# A helical minibinder against ThiS

The starting design, a 93-residue minibinder, laid two helices across thiamine biosynthesis protein ThiS from Coprobacter secundus.

Target sequence: MKTITLNHQEMQIQEDCTLARLLEDKGLNGGGIAAAVNNRVIPRKDWDVTLLNDNDKVTVIRATCGG

Starting binder sequence: SAERRLRRMILRMLIQLFRGMMEALAEDEDQDLEENYEDFRRDFLEYARQEIEFELKANGMPEMDVDSIMEELEELMDEAWEELRKKLKAKKQ

A model of the two together, with the target as the first chain:
């Protein structure tokens, strides 16, 4: 198990967890999502090849319609 | 001063993140960023407040005025959005 933060909240992930998998598990894989790892923005096309490492800082911001 | 320098570092980091995220949303989605911008702005500011508080604590300055830093960030974000909107309009001309 690895430990990361998602928007400053610690969580544990599996050793082979990608950004795409994390976002899918959290229901954050729809349109209007921006994501960064260690303050580097990751374009959507690269989410499924971005492996998360121990102590990674993941930032996700949702642009939502009307809330 | 050390406080002013820390403030500037935090703001630079956050505005660069904000700009990158705006550009990613504008490029990679079929959705209309103009329609969604206010929700994105609100959610980003919510994240930014937590980040500012974390950075101030990590640098031994938890007593610095978070609201003042947030206010300046909002100004920078509004400028960045205006610049992007003008750029997008110019392409349609």
């Amino acid at each position: 198990m690895k430990t990361i933060t998602l928007n400053h909240q610690e969580m544990q992930i599996q050793e082979d967890c990608t950004l795409a998998r994390l976002l899918e598990d959290k229901g954050l894989n729809g349109g209007g999502i921006a994501a960064a790892v260690n303050n580097r923005v990751i374009p959507r096309k690269d989410w499924d090849v971005t492996l998360l490492n121990d102590n990674d800082k993941v930032t996700v911001i949702r642009a939502t319609c009307g809330g | 001063s050390a406080e002013r320098r820390l403030r500037r570092m935090i703001l630079r980091m956050l505005i660069q993140l904000f700009r990158g995220m705006m550009e990613a949303l504008a490029e990679d989605e079929d959705q209309d960023l103009e329609e969604n911008y206010e929700d994105f702005r609100r959610d980003f500011l919510e994240y930014a407040r937590q980040e500012i508080e974390f950075e101030l604590k990590a640098n031994g300055m938890p007593e610095m005025d978070v609201d003042s830093i947030m206010e300046e960030l909002e100004e920078l974000m509004d400028e960045a959005w205006e610049e992007l909107r003008k750029k997008l309009k110019a392409k349609k001309q």

From the binder's helix 1, Met21 and Leu25 covered a strand surface around target Ala34, while Met13 and Leu17 met target Asn39. From helix 2, Phe40, Phe44 and Tyr47 gathered around target Ile61, and Glu51 reached target His8 and Lys57.

All structures and outcomes here are computed predictions, untested by experiment. Each trial was compared with the template, the best design up to that point.

## Around the edges of the site

In trial 1, there was reason to expect weaker binding from Leu25Phe/Gln31His/Gln50Asn. Binder Phe25 kept leucine's partners (target Gly32, Ile33, Ala34 and Ala63), and His31 added target Ala63 to its contact with Gly32. The shorter Asn50 lost glutamine's faint touch on target Asn7 and His8. This trial alone could not apportion the loss.

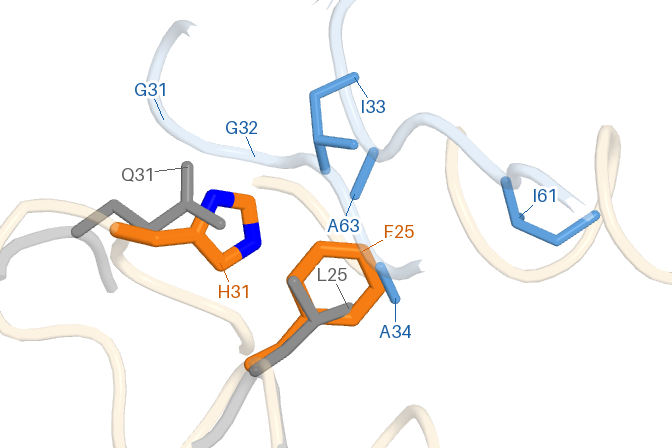
Leu25Phe/Gln31His near target Gly32, Ile33, Ala34 and Ala63, with old side chains gray, new ones orange and target residues blue. Only one of the repeated predictions is pictured each time, with dashes for its possible hydrogen bonds; the text goes by what most predictions agree on, which may be fewer bonds.

Trial 2 set Asp39Arg against the template, and predicted binding came out a tie. On helix 2, aspartate had only grazed the target's tail. Arginine settled against target Thr64, while binder Phe44 slipped off target Ile61. Reversing the charge seemed to matter little here.

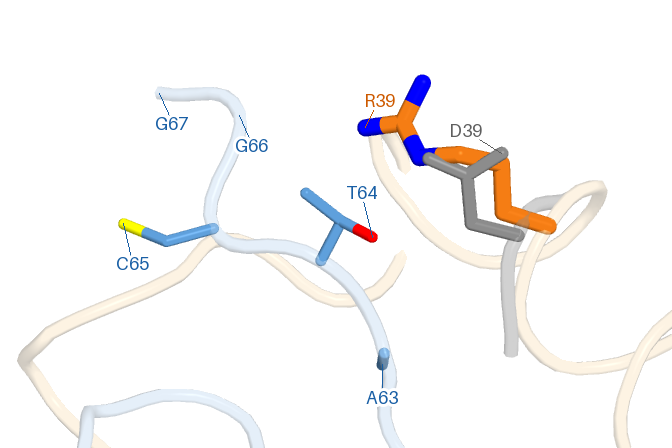
Asp39Arg beside target Ala63, Thr64 and Cys65.

My read on trial 3, Gln31Asn/Phe40Lys/Gln50Tyr, was a probable large loss of affinity. The variant could not be placed reliably on the target, leaving no new contacts to interpret. Binder Phe40 had covered target Ile61 and Ala63, so putting a charge on that nonpolar patch was a plausible cause, though not an isolated one.

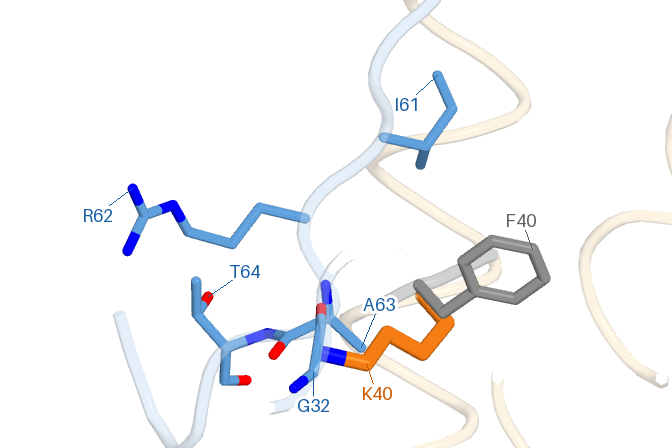
Phe40Lys, with the variant laid onto the template's pose, near target Ile61, Arg62 and Ala63.

For Glu51Tyr, in trial 4, the predicted verdict was an impaired binder. Glutamate had hydrogen-bonded to target His8 and formed a salt bridge with target Lys57. Tyrosine merely brushed these residues and target Asn39, suggesting that an uncharged ring could not replace the carboxylate's pairings.

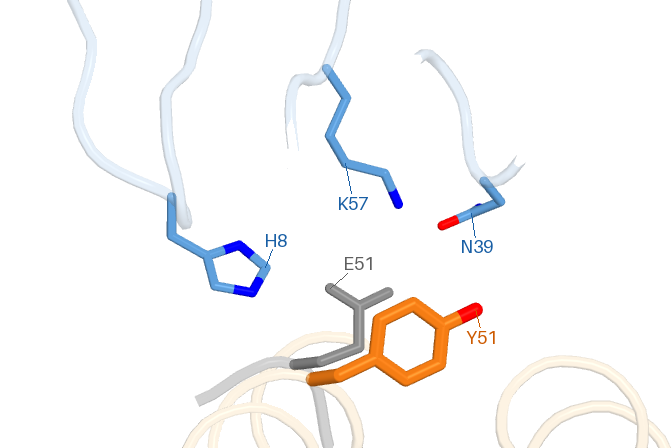
Glu51Tyr among target His8, Asn39 and Lys57.

## Helix 1 on the target's strands

Adding Leu25Phe by itself, in trial 5, was expected to weaken binding. The ring met the same stretch as leucine, target Gly32 to Ala34 plus Ala63, so the contacts did not explain the loss. Perhaps it fitted that surface less comfortably. This swap could have accounted for trial 1's result.

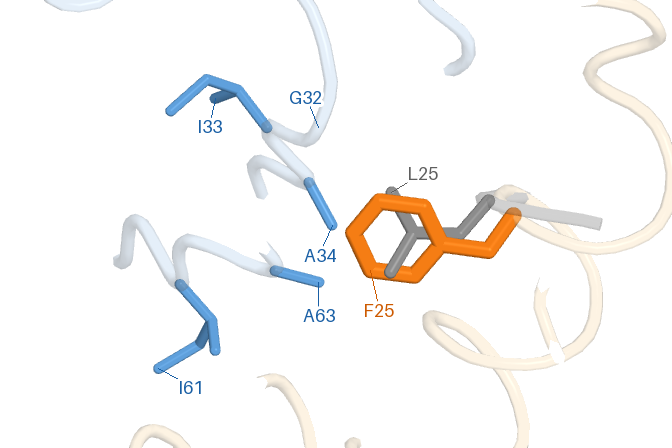
Leu25Phe against target Gly32, Ile33, Ala34 and Ala63.

What Met21Val did in trial 6 was sharply reduce predicted binding. Methionine had stretched across target Ala34, Ala35, Thr59 and Ile61, whereas valine reached only Ala34. Binder Tyr47 also lost target Asn7. The short, branched side chain probably left the middle of the interface underfilled.

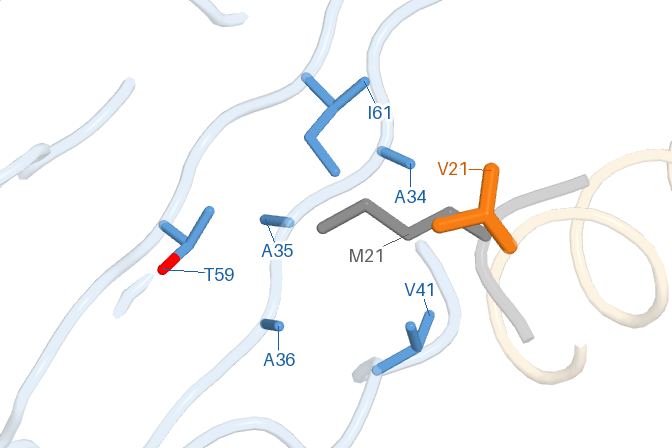
Met21Val over target Ala34, Ala35, Thr59 and Ile61.

## Helix 2 and the connecting loop

Trial 7 gave reason to expect neither stronger nor weaker binding from Asn36Gln. The longer amide turned a glancing approach to the target's tail into contact with its Ala63. Binder Gln31 gained target Gly31 while binder Tyr47 lost target Asn7, and these small shifts apparently added up to little.

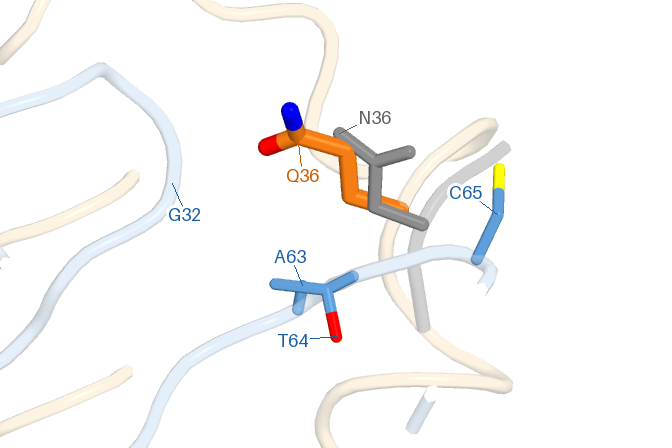
Asn36Gln near target Ala63, Thr64 and Cys65.

In trial 8, Asp43Ser versus the template, the predicted advantage went to the variant. Aspartate had hardly met target Ile61 and Arg62, but serine hydrogen-bonded to the Arg62 backbone. A small hydroxyl probably suited this spot better than a carboxylate, which is costly to strip of water. Although binder Phe44 lost target Ile61, this variant became the template.

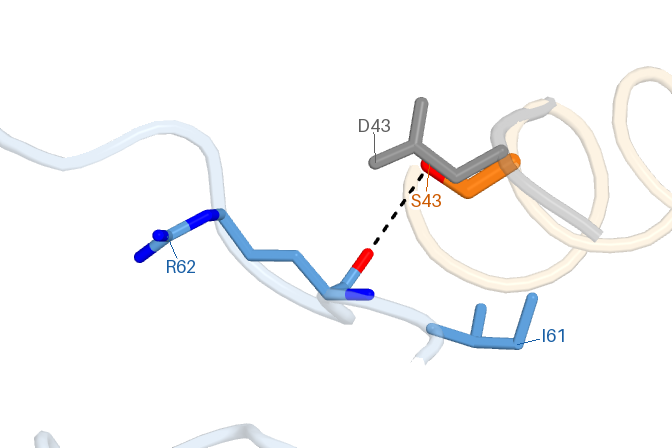
Asp43Ser beside target Ile61 and Arg62.

I read trial 9, Asp28Glu, as probably making no real difference to affinity. In the binder's loop, aspartate had formed a salt bridge with target Arg44 and a hydrogen bond to the backbone of target Gly32. Glutamate kept only the bridge, while binder Phe44 regained target Ile61. Either acid seemed adequate, and the template stayed.

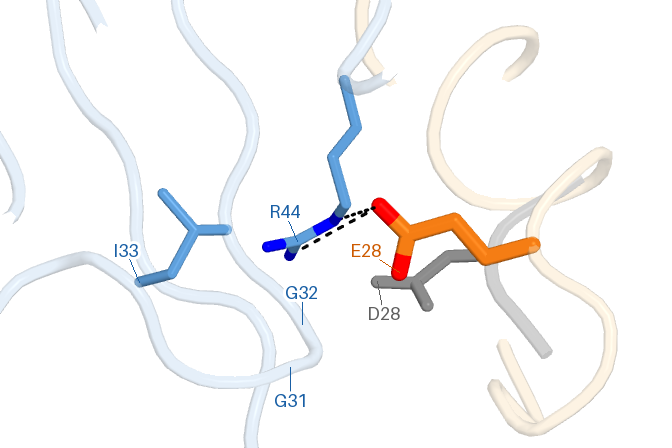
Asp28Glu near target Gly32 and Arg44.

## The centre and its flanks

Trial 10, Leu17His/Met21Phe/Phe54Asn, returned a prediction of a severely impaired binder. Binder His17 added a hydrogen bond to leucine's partner, target Asn39, and Phe21 extended methionine's footprint to target Ala36 and Val41. Asn54 largely let go of target His8. Elsewhere, binder Phe44 and Gln50 gained contacts, but Met13 left target Asn39 and Tyr47 lost its hydrogen bond to target Thr59. The central ring may have pushed its neighbours out of place, though no swap was isolated.

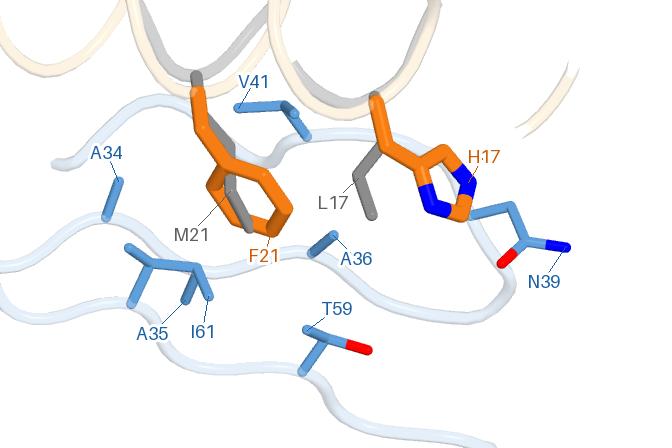
Met21Phe/Leu17His near target Ala34, Ala36, Asn39, Val41 and Thr59.

Introducing Asp39Gln in trial 11 was expected to leave binding no different. In this template, aspartate rested against target Cys65, and glutamine spread to target Ala63 and Thr64 as well. As with arginine, more contact along the tail seemed to be worth little by itself.

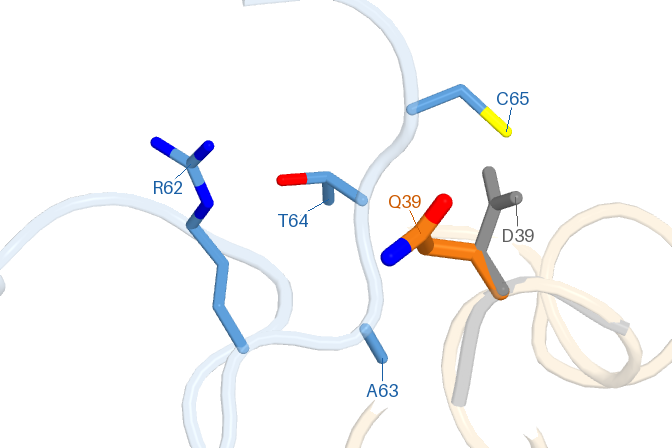
Asp39Gln along target Ala63, Thr64 and Cys65.

Gln31Leu, in trial 12, basically left predicted binding as it was. Both loop side chains lay against target Gly32, and target Thr64 simply traded binder Asn36 for Asp39. A glycine presumably offered leucine little nonpolar surface to bury.

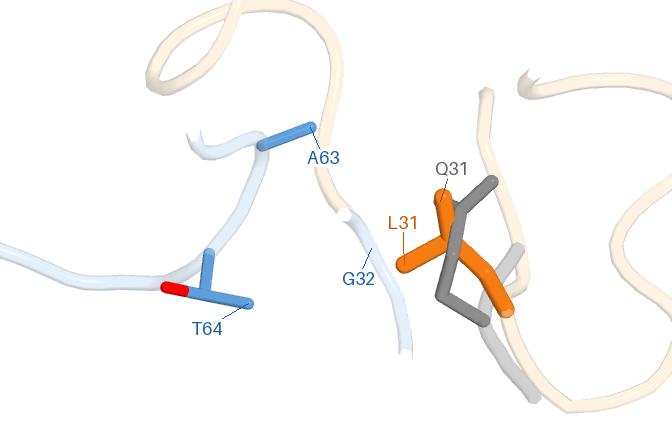
Gln31Leu near target Gly32, Ala63 and Thr64.

In trial 13, there was reason to expect much weaker binding from Gly20Leu/Met21Phe/Glu51Gln. Binder Leu20 reached target Val41, which glycine had only skimmed, and Phe21 again spread to target Ala36 and Val41. Gln51 hydrogen-bonded to target His8 and Lys57 but gave up the salt bridge. As in trial 10, binder Met13 lost target Asn39 and Tyr47 lost its bond to target Thr59, casting suspicion on the shared Phe21.

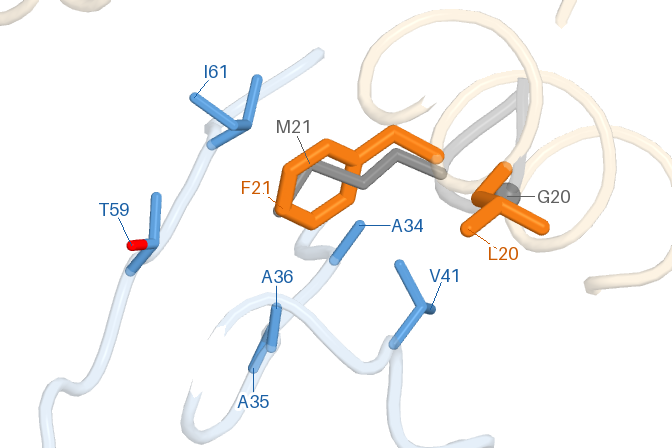
Met21Phe/Gly20Leu near target Ala34, Ala36, Val41 and Ile61.

Trial 14 compared Met21Tyr with the template, which held a large predicted advantage. Tyrosine also reached target Ala36 and Val41, and it hydrogen-bonded to the backbone of target Thr59, yet binder Tyr47 again lost its own bond to that residue. Here a ring at position 21 was costly on its own. Together with valine's result, this suggested a space that needed methionine's length without aromatic bulk.

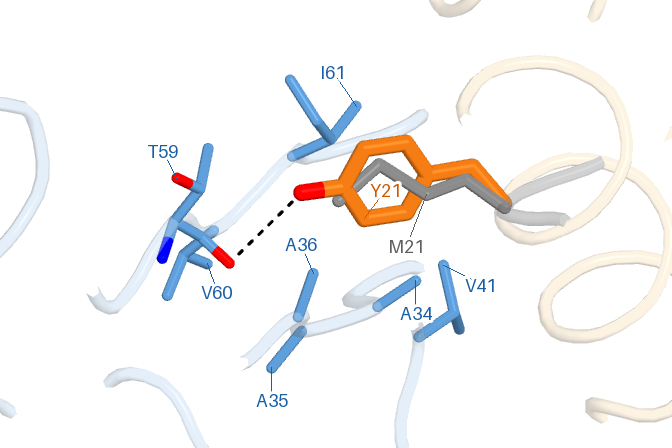
Met21Tyr over target Ala34, Ala36, Val41, Thr59 and Ile61.

## The polar rim and the neighbouring helix faces

My read on trial 15, Asp28Glu/Asp39Gln/Phe54Arg, was a probable gain in affinity. Binder Glu28 kept both of aspartate's links, to target Arg44 and the Gly32 backbone, and Gln39 again lined target Ala63 to Cys65. Arg54 preserved phenylalanine's contact with target His8 and added a hydrogen bond to its backbone. Binder Gln50 also bonded to that histidine, Gln31 gained target Gly31, and Asn36 lost target Thr64.

The first two swaps had each been neutral alone, making Arg54 a plausible contributor, but it was never tried separately and the combination may have mattered. All three were carried into the new template.

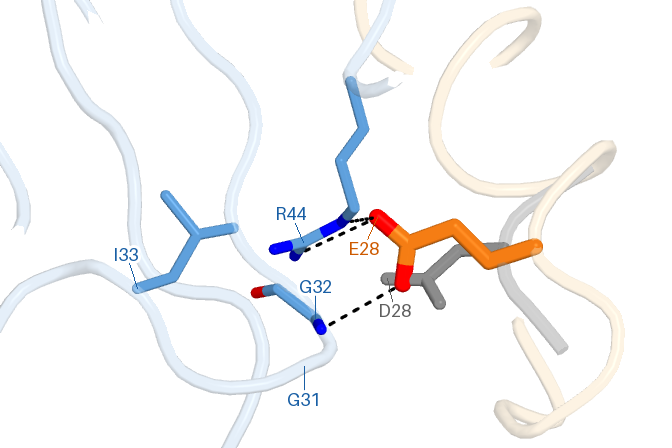
Asp28Glu near target Gly31, Gly32 and Arg44.

For trial 16, Leu17Val/Leu25Lys/Phe40Trp, the modelled verdict was an impaired binder. Binder Val17 still met target Asn39, and Trp40 extended phenylalanine's coverage to target Gly32, Ile33 and Ala34. Lys25 hydrogen-bonded to the backbone of target Ile33, but covered less than leucine and brought a positive charge near target Arg44. Binder Glu51 gained contact with target His8, while Met21 lost target Ala35 and Thr59, and Glu28 lost its backbone bond. Repulsion, crowding or both could have been responsible.

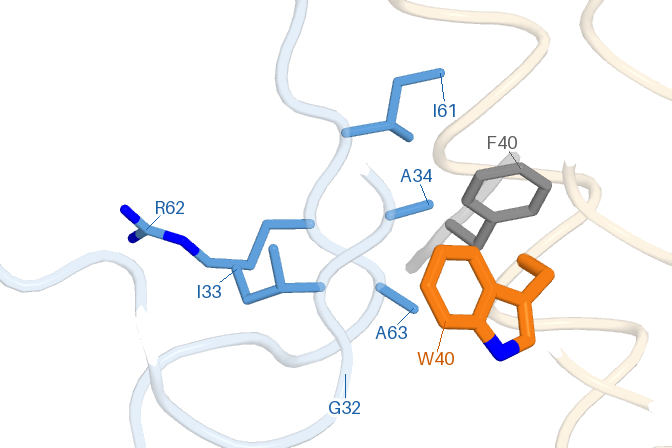
Phe40Trp among target Gly32, Ala34, Ile61 and Ala63.

Adding Gly20Lys in trial 17 was expected to make no difference to binding. Lysine lay against target Val41, which glycine had scarcely reached. Helix 1 evidently had room for a long side chain here, but the swap was not kept.

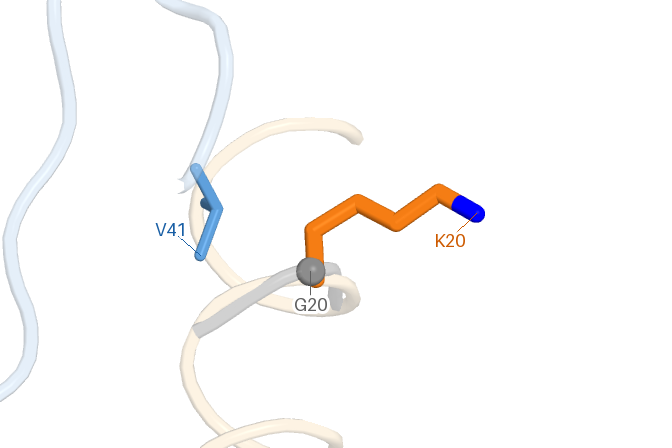
Gly20Lys beside target Val41.

## What this target wants from a binder

The best design came from trial 15 and carried Asp28Glu/Asp39Gln/Asp43Ser/Phe54Arg. It was predicted to bind better than the start, with a confidently modelled interface.

Final binder sequence: SAERRLRRMILRMLIQLFRGMMEALAEEEDQDLEENYEQFRRSFLEYARQEIERELKANGMPEMDVDSIMEELEELMDEAWEELRKKLKAKKQ

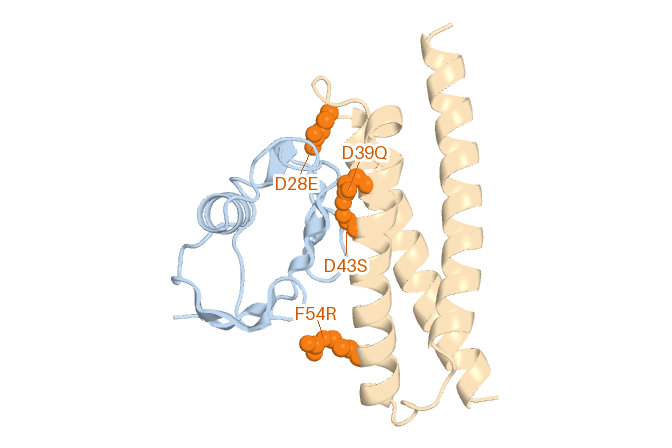
The whole final complex, with the target pale blue, the binder pale orange and side chains that differ from the start as orange spheres.

The predictions favored a closely fitted nonpolar centre over target Ala34, Ile61 and Ala63: slender methionine at binder position 21, leucine at 25 and, on less direct evidence, phenylalanine at 40. Binder Tyr47 kept its hydrogen bond to target Thr59 in the best design.

Around that centre, they favored polar side chains with specific partners: a small hydroxyl at binder position 43 for the target's Arg62 backbone, an acid at 28 facing target Arg44, and glutamate at 51 for target His8 and Lys57. Arginine at binder position 54, also facing target His8, was favored as part of a combination. Binder positions 20, 31, 36 and 39 tolerated the single swaps tried.

The predictions argued against shortening binder residue 21, against rings at 21, 25 or 51 and, more tentatively, against lysine at 25 or 40. Touching more of the target was not enough when established contacts were lost along the way.